# Refining a nanobody against a fungal MATH domain

The target is a MATH domain-containing protein from the Agaricineae, and the sequence used here may be one domain of it. The site combines short stretches of strand with neighboring loops, offering charged, aromatic and aliphatic side chains.

Target sequence: MGFSIRNQSTVQDLEVMVSAYTKAGNDKWFLVPYDFNHGTSNWDRDGWELIAFRDPATHDRRGWYIDCKAYTVELTFYGFSQELGLVRK

Starting nanobody (VHH): QVQLVESGGGMVQPGGSLRLSCAASGFDIKYYYMSWVRRAPGKGPEWVSTITPTSSYTDYADSVKGRFTISRDNAKNTLYLQMNSLKPEDTALYYCAKPPYSPDDDGDYWGQGTQVTVSS

Backbone model:
């Protein structure tokens, strides 16, 4: 279970930090693929996690607190001023 | 097949400069972070620097900040490390790396490395 994270915004160098409240892990910033054909951002988690996005060039940041306990949750980032896309599988 | 080939290493005196190159094939670096990692004799790997796909952001280990500059040419599928003011402690095997999109994904690739030796 966990998150699959996708970028549908105009931010090409979009980073994500996925907290490690439910799993041993790290809290570094990782690239979110700009093009679905060149990889996916997949994260193993077992419950509520903070999912934060940033643009390292502009310092824009925004986060959501999301539960994946019973699901793989597909997240789509549309921009810092847009609602986050969320689909449970 | 994914390949990363580092070059540009050599022997240099303290205070000297070198420019490392990393030629990538089998994938397009423009979709990935690219990193330099080094391994000094008898030590584990040390992260050196990372650059975003569009070069909008770069980051450096404290030990090299201000002396080293990472850059990329996506059209040539090549990563660079300009190393100035070299010190004996910079002596190491330098690797180009393609990190994964998360710690839970496969996809780490490393080159064979290029040796940098800084001595009098």
């Amino acid at each position: 279970m966990g998150f699959s994270i996708r970028n549908q915004s105009t931010v090409q160098d979009l980073e994500v930090m996925v907290s490690a409240y439910t799993k041993a892990g790290n809290d570094k910033w990782f690239l979110v693929p700009y093009d679905f054909n060149h990889g996916t951002s997949n994260w193993d988690r077992d419950g509520w996690e903070l999912i934060a996005f940033r643009d390292p060039a502009t310092h824009d940041r925004r986060g959501w607190y999301i539960d994946c306990k019973a699901y793989t949750v597909e997240l789509t980032f549309y921009g810092f001023s847009q609602e986050l896309g969320l689909v449970r599988k | 097949q994914v390949q990363l080939v580092e070059s540009g290493g050599g022997m240099v005196q303290p205070g000297g400069s070198l420019r490392l190159s990393c030629a990538a094939s089998g994938f397009d670096i423009k979709y990935y972070y690219m990193s330099w990692v080094r391994r000094a004799p008898g030590k584990g790997p040390e992260w050196v620097s990372t650059i975003t796909p569009t070069s909008s952001y770069t980051d450096y280990a404290d030990s090299v900040k201000g002396r080293f500059t990472i850059s990329r040419d996506n059209a040539k599928n090549t990563l660079y490390l300009q190393m100035n003011s070299l010190k004996p402690e910079d002596t190491a095997l330098y690797y180009c790396a393609k990190p994964p999109y998360s710690p839970d994904d496969d996809g780490d690739y490393w080159g064979q490395g290029t040796q940098v030796t800084v001595s009098s």

Residues are numbered sequentially along each chain, not by an antibody scheme. All structures, and all judgments of whether binding rises, falls or holds, are computed rather than measured. Each variant is built on the current lead, initially the starting nanobody, which has no reliable pose on the target.

## Variant 1

Threonine 52 to lysine in CDR2 and aspartate 104 to lysine in CDR3 of the binder: predicted binding is down against the current lead. Both loops become more positive, but without a dependable pose, no contact explains the loss.

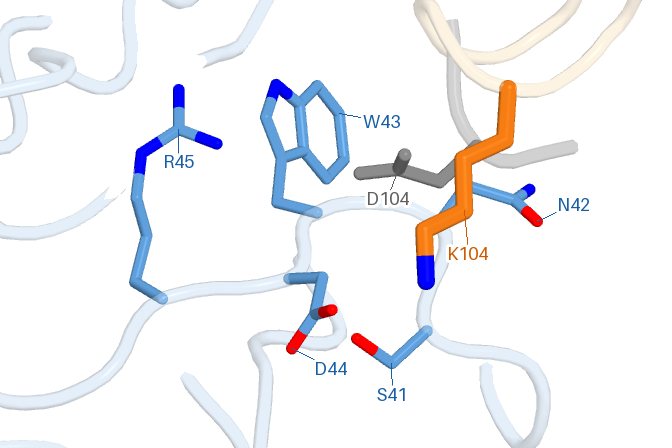
Aspartate 104 to lysine, with the old side chain gray, the new one orange and target residues Ser41 to Arg45 blue. These views use one predicted model apiece and draw its polar contacts as dashes; a bond that most other predictions lack is treated as absent in the text.

## Variant 2

Introduce tyrosine 31 to leucine in CDR1 and aspartate 104 to tyrosine in CDR3, and you get a decline in predicted binding. One loop loses a ring while the other trades a charge for one. The pose stays uncertain.

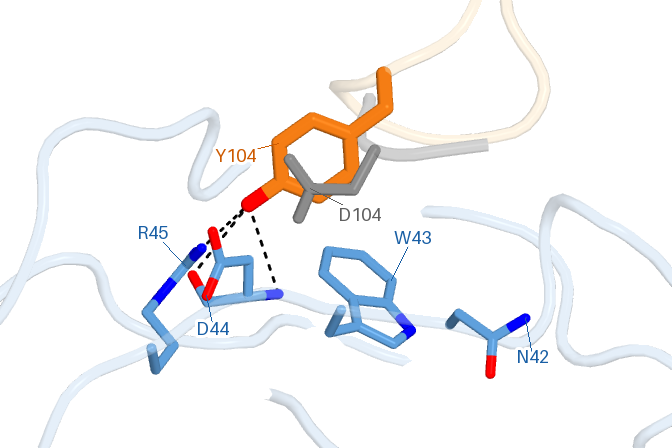
Aspartate 104 to tyrosine, beside target Asn42, Trp43, Asp44 and Arg45.

## Variant 3

Changing tyrosine 33 to isoleucine in CDR1 and proline 53 to methionine in CDR2 makes modelled binding weaker. Both new side chains are hydrophobic, and losing proline may loosen CDR2, but there are no trustworthy contacts to compare.

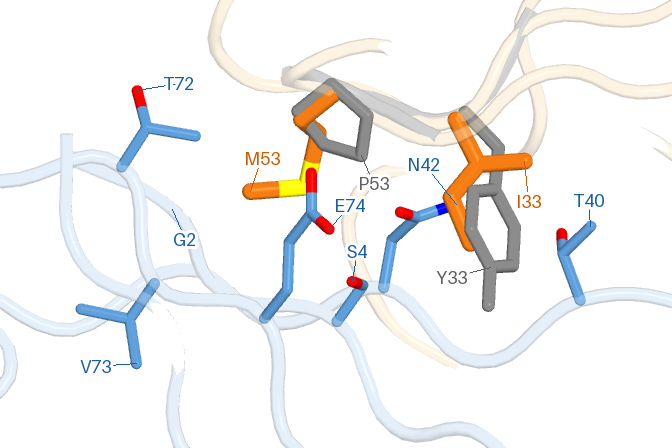
Proline 53 to methionine and tyrosine 33 to isoleucine near target Ser4, Asn42 and Glu74, with the old binder overlaid on the new pose.

## Variant 4

Serine 102 to valine and proline 103 to tyrosine in the binder's CDR3: computed binding falls relative to the current lead. The loop gains bulk without settling onto a site.

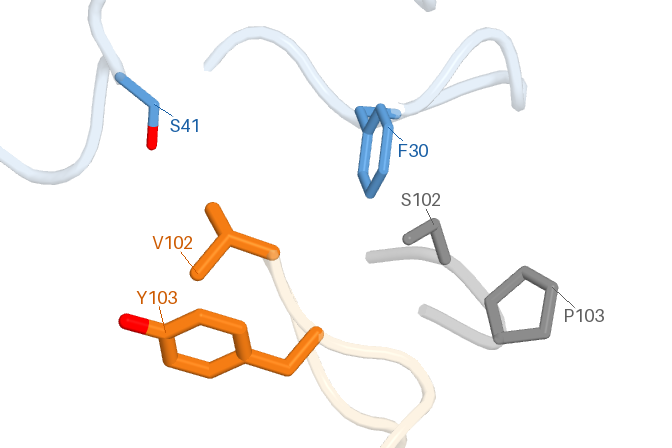
Serine 102 to valine and proline 103 to tyrosine near target Phe30 and Ser41, with the old binder overlaid on the new pose.

## Variant 5

Introduce tyrosine 31 to lysine in CDR1 and tyrosine 101 to histidine in CDR3, and predicted binding declines. Two broad rings give way to more polar groups, though the placement is too doubtful to show why this hurts.

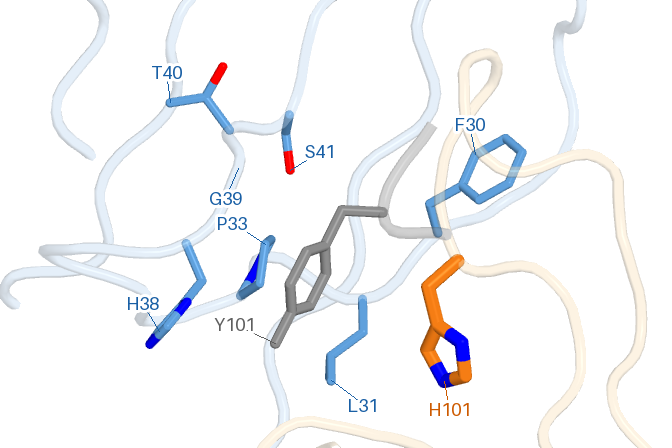
Tyrosine 101 to histidine, among target Phe30, Leu31, Pro33 and His38.

## Variant 6

Changing tyrosine 33 to phenylalanine in CDR1 and serine 102 to threonine in CDR3 makes expected binding weaker. These conservative substitutions remove a hydroxyl and add a methyl, leaving the pose unresolved.

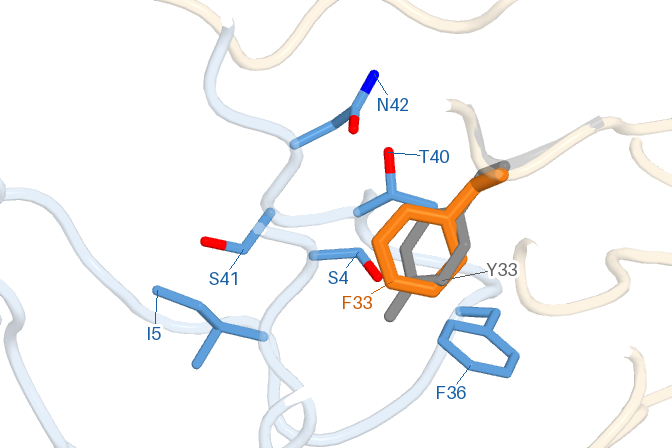
Tyrosine 33 to phenylalanine near target Ile5, Phe36 and Thr40, with the old binder overlaid on the new pose.

## Variant 7

Tyrosine 33 to tryptophan, threonine 52 to glutamine, proline 53 to leucine and aspartate 104 to phenylalanine on the binder: predicted binding is down. Larger, mostly hydrophobic side chains across all three CDRs yield no convincing interface.

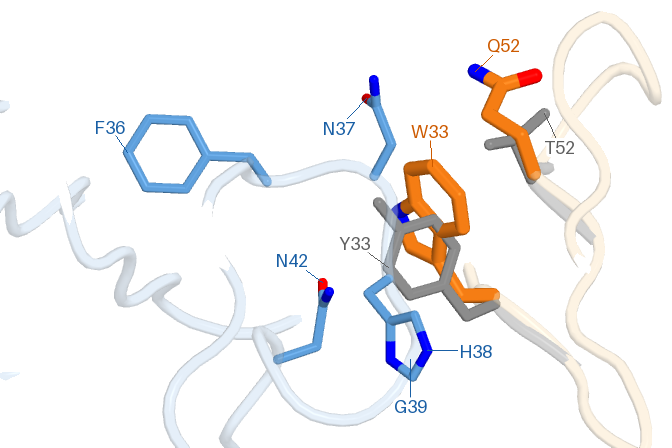
Tyrosine 33 to tryptophan and threonine 52 to glutamine near target Phe36 to Gly39, with the old binder overlaid on the new pose.

## Variant 8

Introduce tyrosine 31 to arginine, tyrosine 33 to leucine, serine 102 to threonine and aspartate 104 to lysine, and you get a drop in computed binding. Extra positive charge, now in CDR1 and CDR3, again comes without a defined pose.

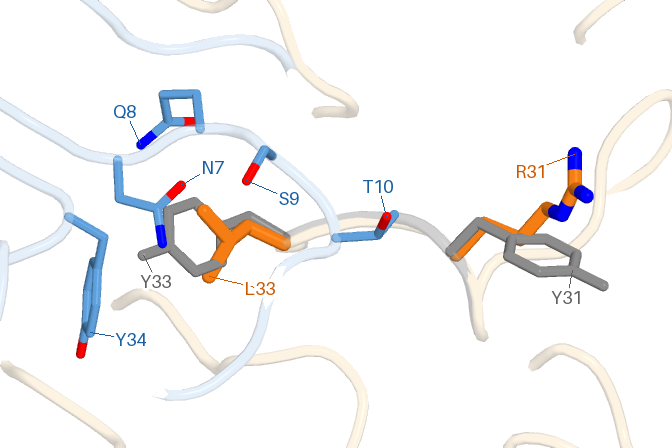
Tyrosine 33 to leucine and tyrosine 31 to arginine near target Gln8, Ser9 and Tyr34, with the old binder overlaid on the new pose.

## Variant 9

Changing threonine 54 to lysine, serine 56 to arginine, tyrosine 101 to isoleucine and proline 103 to valine makes predicted binding weaker. CDR2 swaps small hydroxyl groups for long cations and CDR3 gains branched side chains, with no firm contacts to interpret.

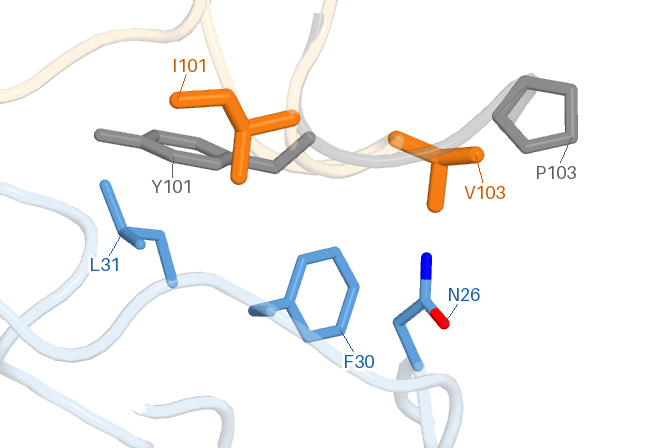
Tyrosine 101 to isoleucine and proline 103 to valine near target Asn26, Phe30 and Leu31, with the old binder overlaid on the new pose.

## Variant 10

Tyrosine 101 to phenylalanine and proline 103 to aspartate on the binder: modelled binding is roughly flat. CDR3 seems to tolerate this pairing of a ring and an acid, although the pose remains uncertain. The starting nanobody is still the current lead.

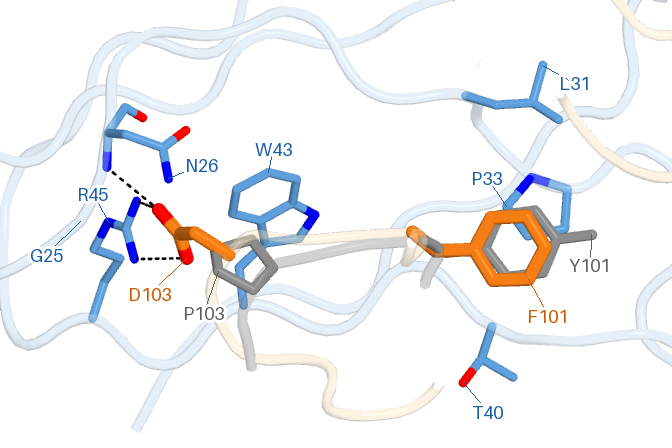
Tyrosine 101 to phenylalanine and proline 103 to aspartate, near target Asn26, Leu31, Trp43 and Arg45.

## Variant 11

Introduce threonine 52 to glutamine in CDR2 and aspartate 105 to lysine in CDR3, and expected binding declines. One substitution lengthens a polar side chain and the other reverses a charge. Neither can be placed reliably against the target.

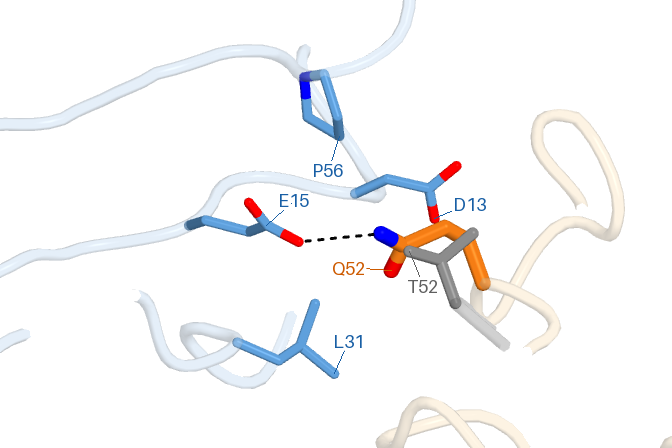
Threonine 52 to glutamine, near target Asp13, Glu15, Leu31 and Pro56.

## Variant 12

Changing tyrosine 33 to arginine in CDR1 and glycine 107 to tyrosine in CDR3 makes predicted binding stronger. This variant becomes the current lead.

A credible pose now appears. Binder Arg33 forms a salt bridge with target Glu15 and a hydrogen bond to the backbone of target Trp29. Arginine supplies both a positive charge and several hydrogen bond donors, unlike the isoleucine, phenylalanine, tryptophan and leucine tried here, so it plausibly anchors the loop. Binder Tyr107 has no persistent target contact, but it may reshape CDR3, and the credit cannot be divided.

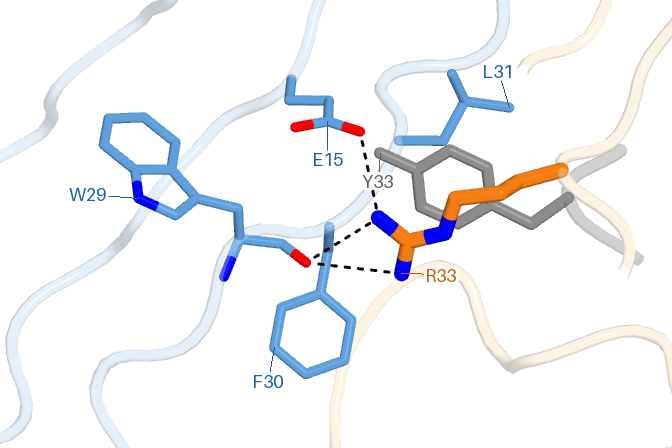
Tyrosine 33 to arginine, with target Glu15, Trp29, Phe30 and Leu31.

## Variant 13

Tyrosine 31 to serine in CDR1 and tyrosine 57 to aspartate in CDR2 of the binder: predicted binding is sharply down against the current lead.

In the lead, binder Tyr31 rests against target Asp35 and His38, and binder Tyr57 against target Pro56. Short polar side chains probably cannot replace those broad surfaces, and the pose is no longer reliable. Both tyrosines stay.

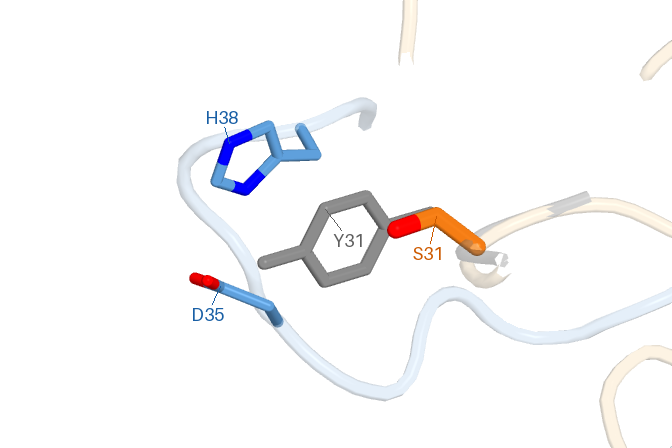
Tyrosine 31 to serine beside target Asp35 and His38, with the variant overlaid on the earlier design's pose.

## Variant 14

Introduce serine 55 to glycine in CDR2, with proline 100 to alanine, proline 103 to glutamate and aspartate 104 to asparagine in CDR3, and you get an improvement in computed binding. All four carry forward.

Previously, binder Pro103 lies against target Phe30 and Trp43, while binder Asp104 pairs with target Arg45 and hydrogen bonds to the backbone of target Asp44. Now Glu103 takes over the salt bridge, keeps proline's packing partners, reaches target Gly25 and Asn26, and hydrogen bonds to the Asn26 backbone. Binder Asn104 has no lasting contact. Positions 55 and 100 only graze target Asp13 and Phe30, respectively, before and after.

Elsewhere, binder Tyr32 gains packing with target His38, and binder Arg33 with target Phe30 and Leu31. Binder Ser102 loses its contacts with target Trp43 and the Asn42 backbone. Glutamate's reach and charge are a plausible source of the gain, but no substitution is tested alone.

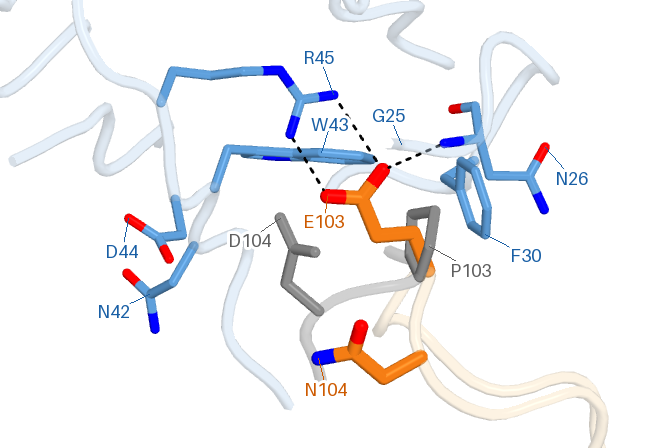
Proline 103 to glutamate and aspartate 104 to asparagine, with target Gly25, Asn26, Phe30, Trp43 and Arg45.

## Variant 15

Changing aspartate 106 to glutamate and aspartate 108 to glycine in CDR3 makes modelled binding far weaker, so the current lead stands.

Neither aspartate holds a steady contact with the target, yet the variant loses its defined pose. The contacts do not explain this, though altered loop shape is one possibility.

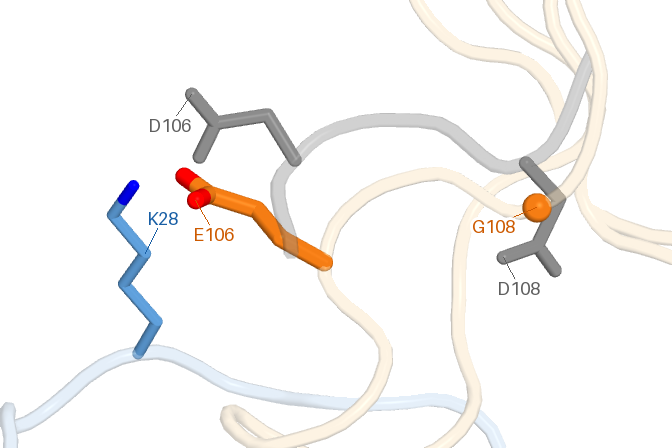
Aspartate 106 to glutamate and aspartate 108 to glycine, with target Lys28.

## Variant 16

Tyrosine 31 to leucine, proline 53 to glycine, threonine 54 to phenylalanine and tyrosine 57 to lysine on the binder: predicted binding falls steeply, and none is kept.

Both packing tyrosines are replaced again. In CDR2, the lead's Pro53 sits against target Asp13 and Leu31, while its Thr54 contacts target Gln12 and hydrogen bonds to Asp13 through both backbone and side chain. Phenylalanine lacks that hydroxyl, and glycine offers little packing surface. Any of these losses could explain why the pose becomes uncertain.

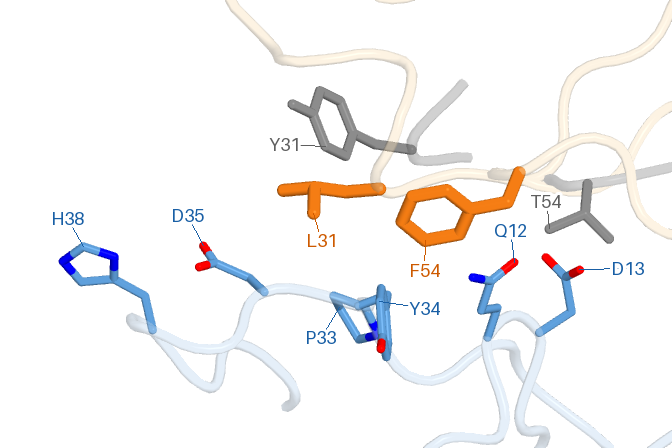
Threonine 54 to phenylalanine and tyrosine 31 to leucine, with target Gln12, Asp13, Asp35 and His38.

## Variant 17

Introduce proline 99 to glutamate and aspartate 108 to glycine in CDR3, and predicted binding improves. This becomes the current lead.

Neither position steadily touches the target before or after, suggesting an indirect effect on the loop. Binder Tyr101 gains packing with target Val32 but loses a hydrogen bond to the target's His38 backbone, and binder Ser102 regains target Trp43. Packing of binder Tyr32 with target His38, and of binder Arg33 with target Phe30, is lost. Gly108 also appears in variant 15, so the opposite outcomes seem to depend on its partner substitution.

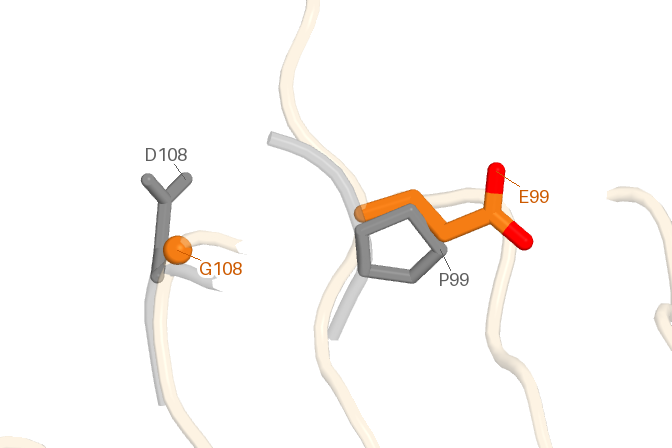
Proline 99 to glutamate and aspartate 108 to glycine, with no target residue near enough to draw.

## Variant 18

Changing glycine 55 to aspartate in CDR2 and asparagine 104 to leucine in CDR3 makes computed binding weaker, and the current lead stays.

Binder Asn104 only brushes target Asn42, whereas leucine settles against Asn42, Trp43 and Asp44. However, binder Pro53 loses its packing with target Asp13, and binder Tyr101 with target Val32. Binder Asp55, like glycine, scarcely meets Asp13, but their like charges may repel. New contacts in one place need not improve the whole interface.

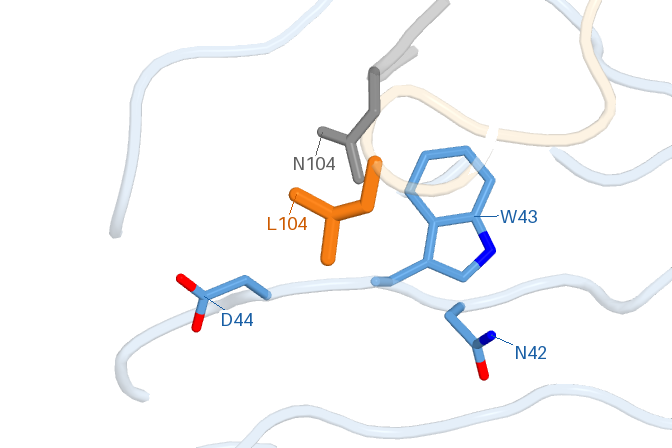
Asparagine 104 to leucine, beside target Asn42, Trp43 and Asp44.

## The resulting design

Variant 17 is the best overall, with predicted binding far above the start and a moderately confident interface. It carries Arg33, Gly55, Glu99, Ala100, Glu103, Asn104, Tyr107 and Gly108.

Final sequence: QVQLVESGGGMVQPGGSLRLSCAASGFDIKYYRMSWVRRAPGKGPEWVSTITPTGSYTDYADSVKGRFTISRDNAKNTLYLQMNSLKPEDTALYYCAKEAYSENDDYGYWGQGTQVTVSS

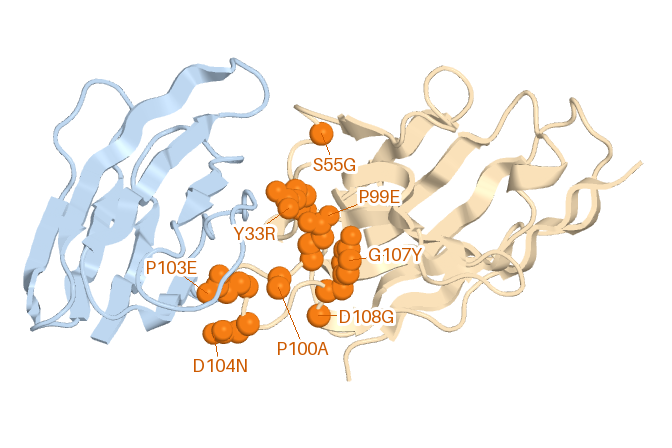
The whole final complex, with the target pale blue, the binder pale orange and side chains that differ from the start as orange spheres.

## What this target wants from a binder

The predictions favor two complementary charges: arginine at binder position 33 for target Glu15, and glutamate at 103 for target Arg45. Each also hydrogen bonds to the target backbone. In CDR2, they favor the small hydroxyl side chains of Thr52, Thr54 and Ser56 around target Asp13, with Pro53 packed alongside.

Aromatic residues supply much of the remaining modelled interface. Binder Tyr31 covers target Asp35 and His38, Tyr57 meets target Pro56, and Tyr101 spans target Leu31, Val32, Pro33 and Gly39. Binder Tyr32 hydrogen bonds to the His38 backbone, while the small Ser102 rests against target Trp43.

The predictions argue against replacing the tyrosines at binder positions 31 and 57, enlarging the CDR2 residues around target Asp13, or placing lysine or a bulky hydrophobic residue at 104. CDR3 positions without target contacts also deserve care, since changing them moves predicted binding in either direction. Every variant combines substitutions, so these preferences for individual positions remain inferences.